Client: A glutamate on a helix of the human BAG3 BAG domain (BAG family molecular chaperone regulator 3) sits right under my nanobody's CDR2.

The target is: GVLKVEAILEKVQGLEQAVDNFEGKKTDKKYLMIEEYLTKELLALDSVDPEGRADVRQARRDGVRKVQTILEKLEQKA

The starting nanobody is: QVQLQESGGGLVQPGSSLRLSCAASGFTFSHYFMHWVRQAPGKGPEWVSIILRLDGETNYATSVKGRFSISRDNPSKTLYLQMNSLRPEDSAVYYCARGSFYRLLRFLRRGFDYRGQGTQVTVSS

The two are predicted to dock like this:
């Protein structure tokens, strides 16, 4: 539950650094790769089963919001 | 100009299969995530499926998982939706859409600016 969300967010941390360092256009291969990997993590977060636990549901919700914010940042920088 | 044109809908019986197509033009098709979205009369739009662009990874709404299959052919700039074991609740206008997953989710309730006119699928006994 929560461990699955945490593992996903660990991957997102590296991707956020890539977004922060990104310079370029939406057509650049690097942009396409960062967006794709973040989207994979967003889909993975959406697939986490809360198993009726409020702490898991909250962690998932917070994770989804974080990834959406990072993707918005990437789009704005391009 | 971005253009998306859906086809392949029809009137079928429950349990039938249909294959929808979406012809794309006006953009670099292989650089975009592609989606299917559907809208039944009197209801808001419902996201159905996504296909990613690098490895072609796919994902589906739980209501269609195991029955629908999204695919793409980048050389012909065409997106497909294979729909098997159709049910009456699958009846809707089906639209293809391009763009990021988070942007698609953000605009789904208001319709979709990067979609075609849709193709009608009606499942009725």
């Amino acid at each position: 539950g929560v461990l699955k969300v945490e593992a996903i967010l660990e991957k997102v941390q590296g991707l956020e650094q890539a977004v922060d360092n990104f310079e370029g256009k939406k057509t650049d291969k690097k942009y396409l790769m960062i967006e794709e990997y973040l989207t994979k993590e967003l889909l993975a977060l959406d697939s986490v089963d809360p198993e009726g636990r409020a702490d898991v549901r909250q962690a998932r919700r917070d994770g989804v919001r974080k990834v959406q914010t990072i993707l918005e940042k990437l789009e704005q920088k391009a | 100009q971005v253009q998306l044109q859906e086809s392949g809908g029809g009137l079928v019986q429950p349990g039938s299969s249909l294959r929808l197509s979406c012809a794309a033009s006006g953009f670099t098709f292989s650089h975009y995530f592609m989606h299917w979205v559907r809208q039944a009369p009197g209801k808001g739009p419902e996201w159905v499926s996504i296909i990613l662009r690098l490895d072609g990874e796919t994902n589906y709404a739980t209501s269609v998982k195991g029955r629908f299959s999204i695919s793409r052919d980048n050389p012909s700039k065409t997106l497909y939706l294979q729909m098997n074991s159709l049910r009456p609740e699958d009846s809707a206008v089906y639209y293809c859409a391009r763009g990021s997953f988070y942007r698609l989710l953000r605009f789904l309730r208001r319709g979709f600016d990067y979609r075609g006119q849709g193709t009608q699928v009606t499942v009725s006994s």

Consultant: That is target E36, numbering each chain sequentially rather than by an antibody scheme. Around it, CDR1 and CDR2 meet target L32, E35, T39, K40 and L43, while CDR3 reaches target Q68 to E75. Every structure and binding verdict here comes from prediction, not measurement. Mutations are always in the nanobody, and each mutant is compared with the reference, the best design so far.

Client: F33 rests against target E35, E36 and T39, and D55 forms a salt bridge with target K40. What's the predicted binding outcome of F33Y with D55S?

Consultant: A reduction. Y33 hydrogen-bonds to target E35, T39 and the E36 backbone, and S55 to target E36. However, salt bridges disappear between position 55 and target K40 and between nanobody R53 and target E36, which may outweigh those gains.

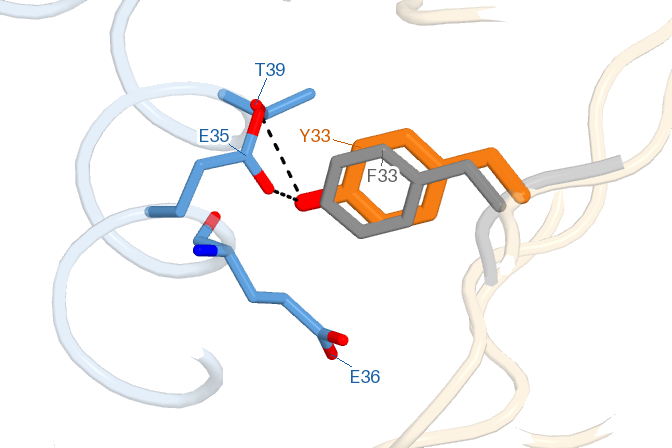
F33Y beside target E35, E36 and T39, with the old side chain gray, the new one orange and target residues blue. Throughout, dashed lines are the polar contacts of just the one model drawn; the text follows the consensus of the predictions, so the two can differ.

Client: Assess whether D55S damages binding when paired with F112L, at a CDR3 position with no steady target contact.

Consultant: It does; predicted binding suffers slightly. S55 again trades the bridge to target K40 for hydrogen bonding to target E36, perhaps not quite an even exchange. L112 stays out of the interface.

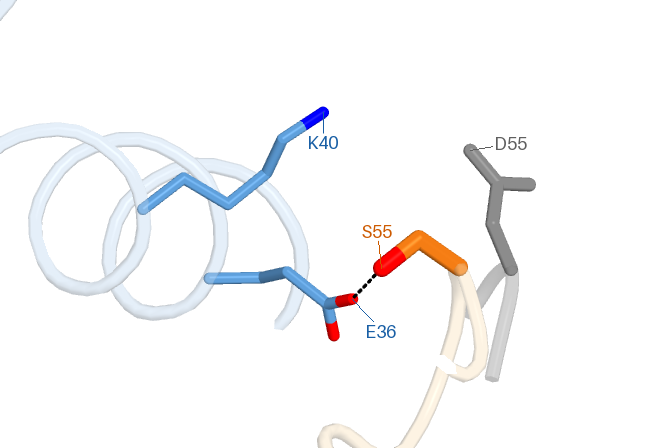
D55S with target E36 and K40.

Client: L52 touches target E36 and K40, while R109 has no lasting contact. Is it correct that combining F33Y, L52F, D55S and R109E outperforms the reference?

Consultant: Correct; it is predicted to, and this mutant becomes the reference. F52 spreads across target E36, T39, K40 and L43, and nanobody framework residue W47 now meets target L43. The larger ring plausibly covers the helix better, though the mutations arrive together and none can claim sole credit.

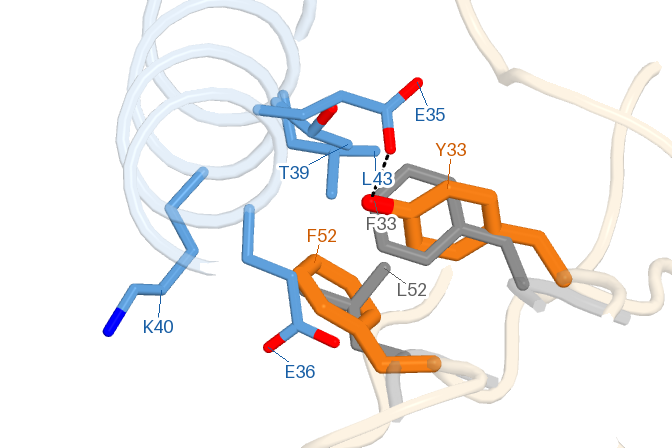
L52F and F33Y with target E35, E36, T39, K40 and L43.

Client: F29 makes no steady contact, and R103 pairs with target E75. Is the F29L, R103K mutant going to bind worse?

Consultant: No, better, by prediction, so both mutations carry forward. K103 keeps the salt bridge and L29 stays off the target, while nanobody L54 gains target M33 and nanobody R106 gains target Q68. The loops may settle more favorably, but either mutation could be responsible.

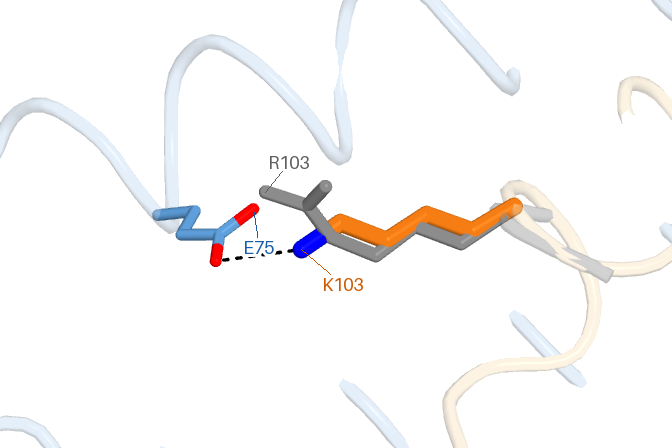
R103K with target E75.

Client: Neither H31 nor S100 holds onto the target in this reference. With H31S and S100A, would you call the result stronger or weaker?

Consultant: Neither; modelled binding is comparable, and the reference stays. The replacements make no steady contact either, which probably explains it.

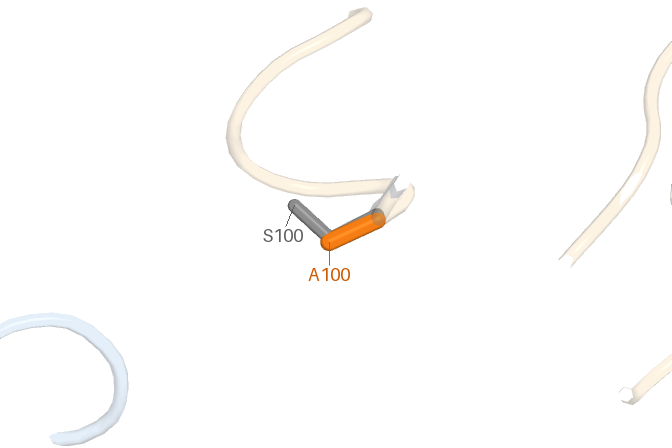
S100A, with no target residue near enough to draw.

Client: I50 touches target L43, and L54 lies against target L32, M33 and E36. Y102 contacts target Q68, L71, E72 and E75, while R106 touches target Q68 and bridges to E72. What comes of I50Q, L54V, Y102R and R106S together?

Consultant: A large reduction in predicted binding. No reliable bound arrangement emerges, so new contacts can't be described. Disturbing hydrophobic packing in both CDR2 and CDR3 while removing a salt bridge is probably too much, but the blame can't be divided.

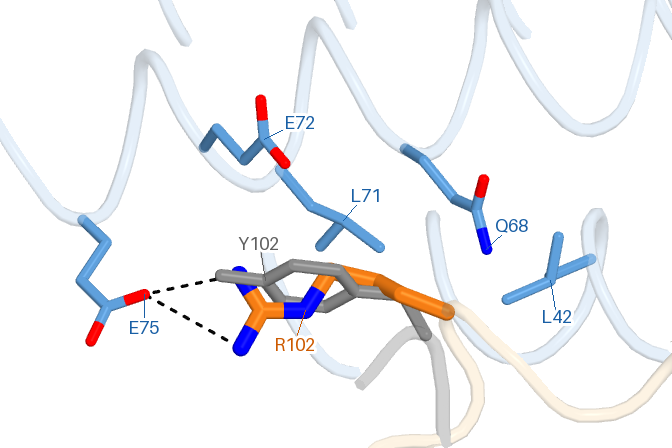
Y102R with target L42, Q68, L71, E72 and E75.

Client: F107 and F112 both lack steady target contacts. Do F107E and F112L damage binding?

Consultant: They don't; computed binding is stable, and the reference is unchanged. Neither new side chain engages the target, and nanobody R106 loses its packing against target Q68, apparently at little cost.

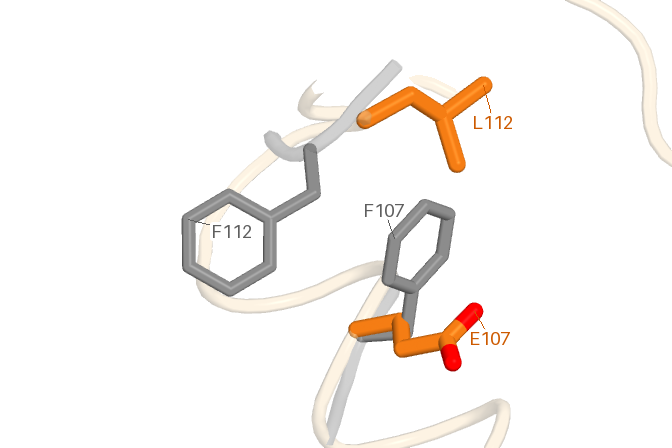
F107E and F112L, with no target residue within drawing range.

Client: Would H31S with F112L, again at positions off the interface, outperform the reference?

Consultant: No; predicted performance is on par, so the pair isn't kept. Both positions remain unengaged. Nanobody E57 gains packing against target K40 while contacts with target M33 and Q68 loosen, small shifts that may cancel.

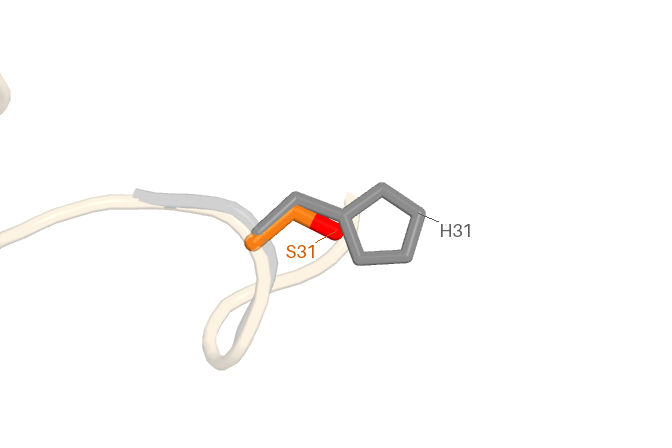
H31S, with no target residue close enough to show.

Client: Besides its packing, L54 hydrogen-bonds through its backbone to target E36, and R106 pairs with target E72. Is the L54I, R106T mutant going to bind worse?

Consultant: Yes, far worse in the prediction. I54 retains only target L32, T106 merely grazes target Q68, and nanobody E57 sits near the like-charged target E36. Isoleucine branches closer to the backbone than leucine and may fit poorly here, although the lost salt bridge could also contribute.

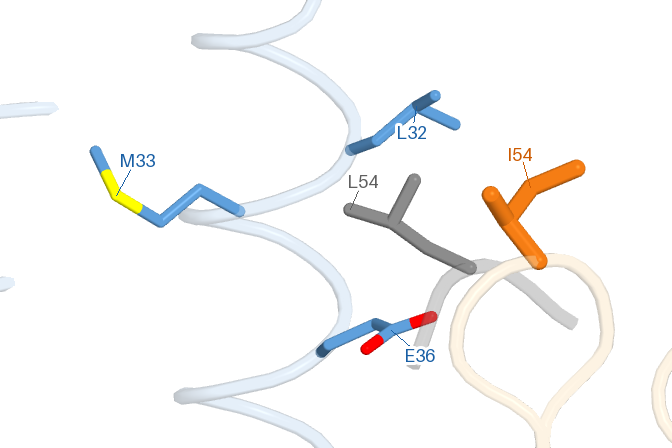
L54I with target L32, M33 and E36.

Client: F52 spans target E36, T39, K40 and L43, next to the patch under L54. Would F52I with L54N make a stronger or weaker binder?

Consultant: Much weaker, as modelled. I52 reaches only target E36, N54 has no stable contact, and nanobody S55 loses a hydrogen bond to target E36. A smaller side chain at 52 and a polar one at 54 seem to strip away much of CDR2's hydrophobic grip.

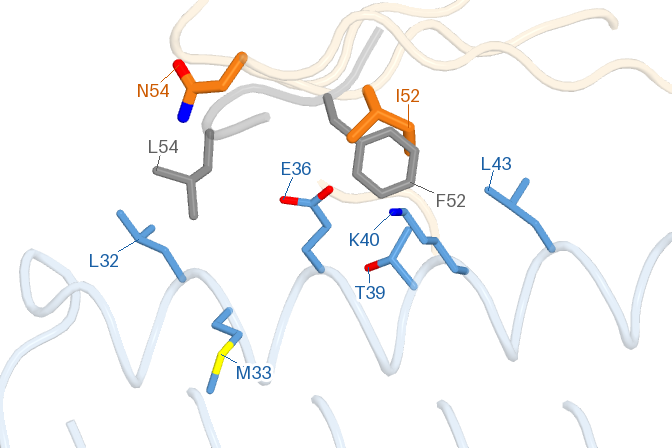
F52I and L54N with target L32, M33, E36, T39, K40 and L43.

Client: N59 leans on target L43, and L105 on target L42. What's the outcome of N59W with L105H?

Consultant: A predicted reduction. W59 touches target K40 and L43, but H105 leaves target L42 and only brushes target R61, V64, R65 and Q68. Nanobody R106 also loses its bridge to target E72, suggesting that CDR3 is less well seated.

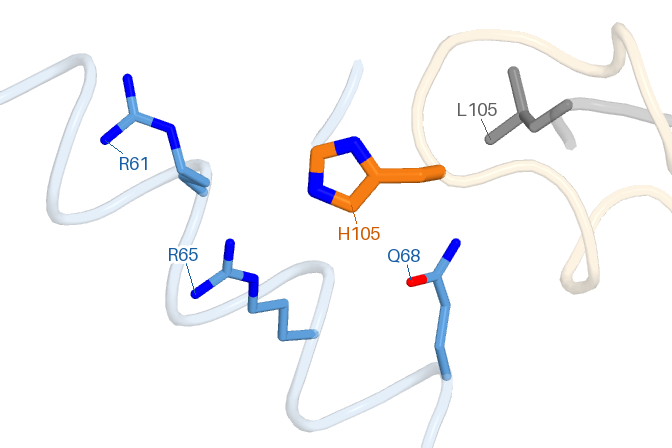
L105H with target R61, R65 and Q68, the old binder overlaid on the new pose.

Client: D113, like F112, has no steady contact with the target. Assess whether F112L with D113F damages binding.

Consultant: It doesn't; predicted binding improves slightly, and this mutant becomes the reference. Neither new residue engages the target, so the contacts don't explain the gain.

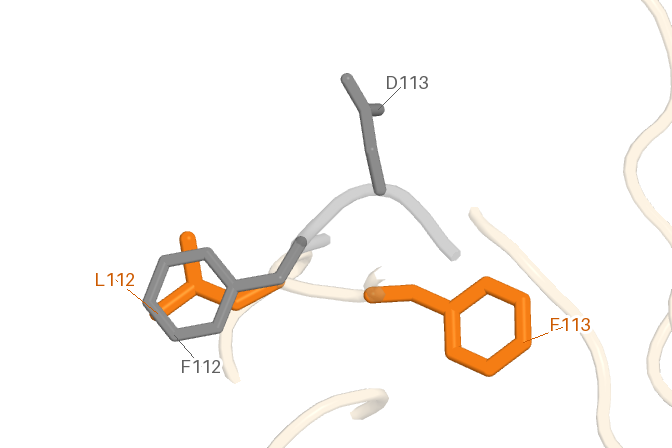
F112L and D113F, with no target residue near enough to appear.

Client: N59 touches target L43, and Y102 lies along target Q68, L71 and E72 while hydrogen-bonding to E75. Does N59E with Y102M outperform the reference?

Consultant: No, it is expected to underperform. E59 and M102 preserve the packing, but methionine lacks tyrosine's hydroxyl, and the hydrogen bond to target E75 goes. That loss may matter, as may placing a charge beside the hydrophobic target L43.

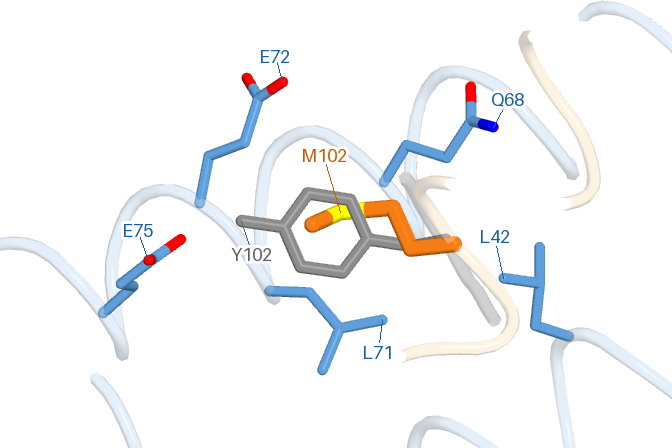
Y102M with target L42, Q68, L71, E72 and E75.

Client: F52 and N59 share target L43, with the ring also covering target E36, T39 and K40. Will F52Y with N59H bind worse?

Consultant: Yes, the prediction is worse. H59 still touches target L43, while Y52 exchanges packing against target K40 for a hydrogen bond to its backbone. Nanobody Y102 also loses packing against target Q68. The hydroxyl may suit this spot poorly, but histidine's effect isn't separated.

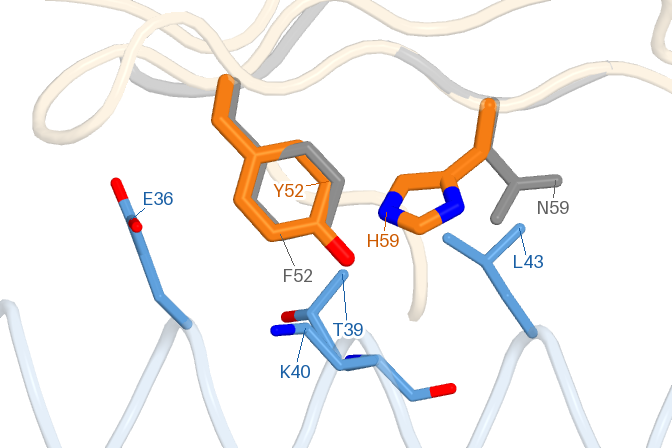
F52Y and N59H with target E36, T39, K40 and L43.

Client: F101 sits on target L42 and L43, R106 contacts target Q68 and E72, and H31 and F107 are unengaged. Would H31D, F101Y, R106L and F107E give a stronger or weaker binder?

Consultant: Neither; predicted binding is comparable, and the reference stands. Y101 keeps its packing and hydrogen-bonds to target D46, and nanobody E109 bridges to target R65. L106 keeps target Q68 but loses E72, and nanobody L54 loses target E36. Gains and losses plausibly balance.

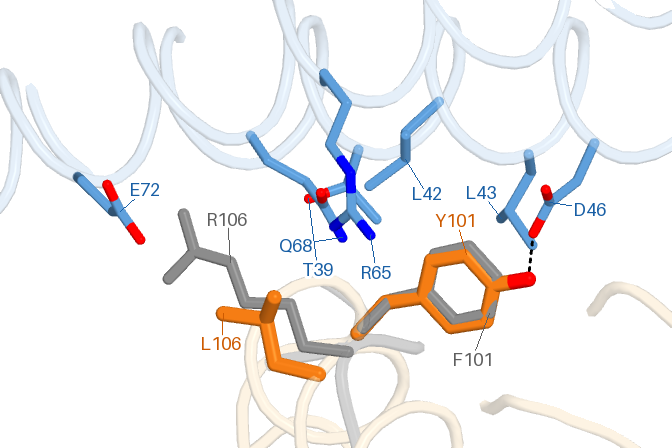
F101Y and R106L with target T39, L42, L43, D46, R65, Q68 and E72.

Client: Which design comes out best overall?

Consultant: The one carrying F29L, F33Y, L52F, D55S, R103K, R109E, F112L and D113F. Its predicted binding is far better than the start's, and its interface is modelled with confidence.

Its sequence is: QVQLQESGGGLVQPGSSLRLSCAASGFTLSHYYMHWVRQAPGKGPEWVSIIFRLSGETNYATSVKGRFSISRDNPSKTLYLQMNSLRPEDSAVYYCARGSFYKLLRFLERGLFYRGQGTQVTVSS

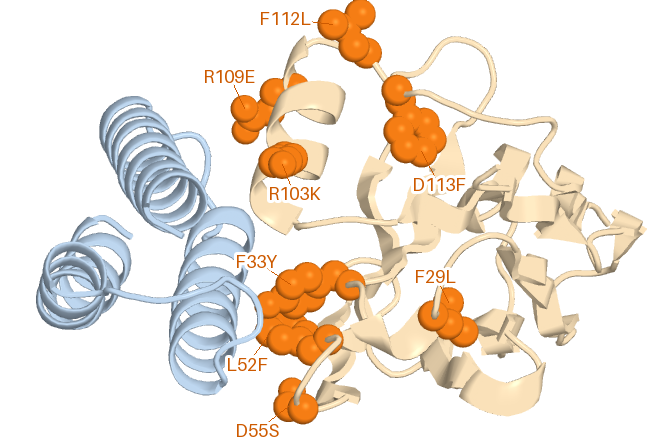
The final complex, target pale blue and binder pale orange, with side chains that differ from the start as orange spheres.

Client: So what does this target want from a binder?

Consultant: The predictions favor hydrophobic cover on its helices, edged with polar partners. In CDR2, that means phenylalanine at 52 across target E36, T39, K40 and L43, and leucine at 54 against target L32 and M33. Around them, nanobody Y33 and R53 engage target E35, S55 hydrogen-bonds to target E36, and E57 pairs with target K40.

In CDR3, they favor an aromatic ring at 101 and leucine at 105 against target L42, with tyrosine at 102 and a positive charge at 103 toward target E75. Nanobody R106 pairs with target E72, though one mutant does comparably without it. Positions 31, 100 and 107 tolerate the replacements tried.

The predictions disfavor mutants that shrink or hydroxylate nanobody F52, put a beta-branched or polar residue at 54, or replace N59, Y102 or L105, though each warning rests on combined mutations. Extra hydrogen bonds don't guarantee better predicted binding, especially when packing or salt bridges are lost in exchange.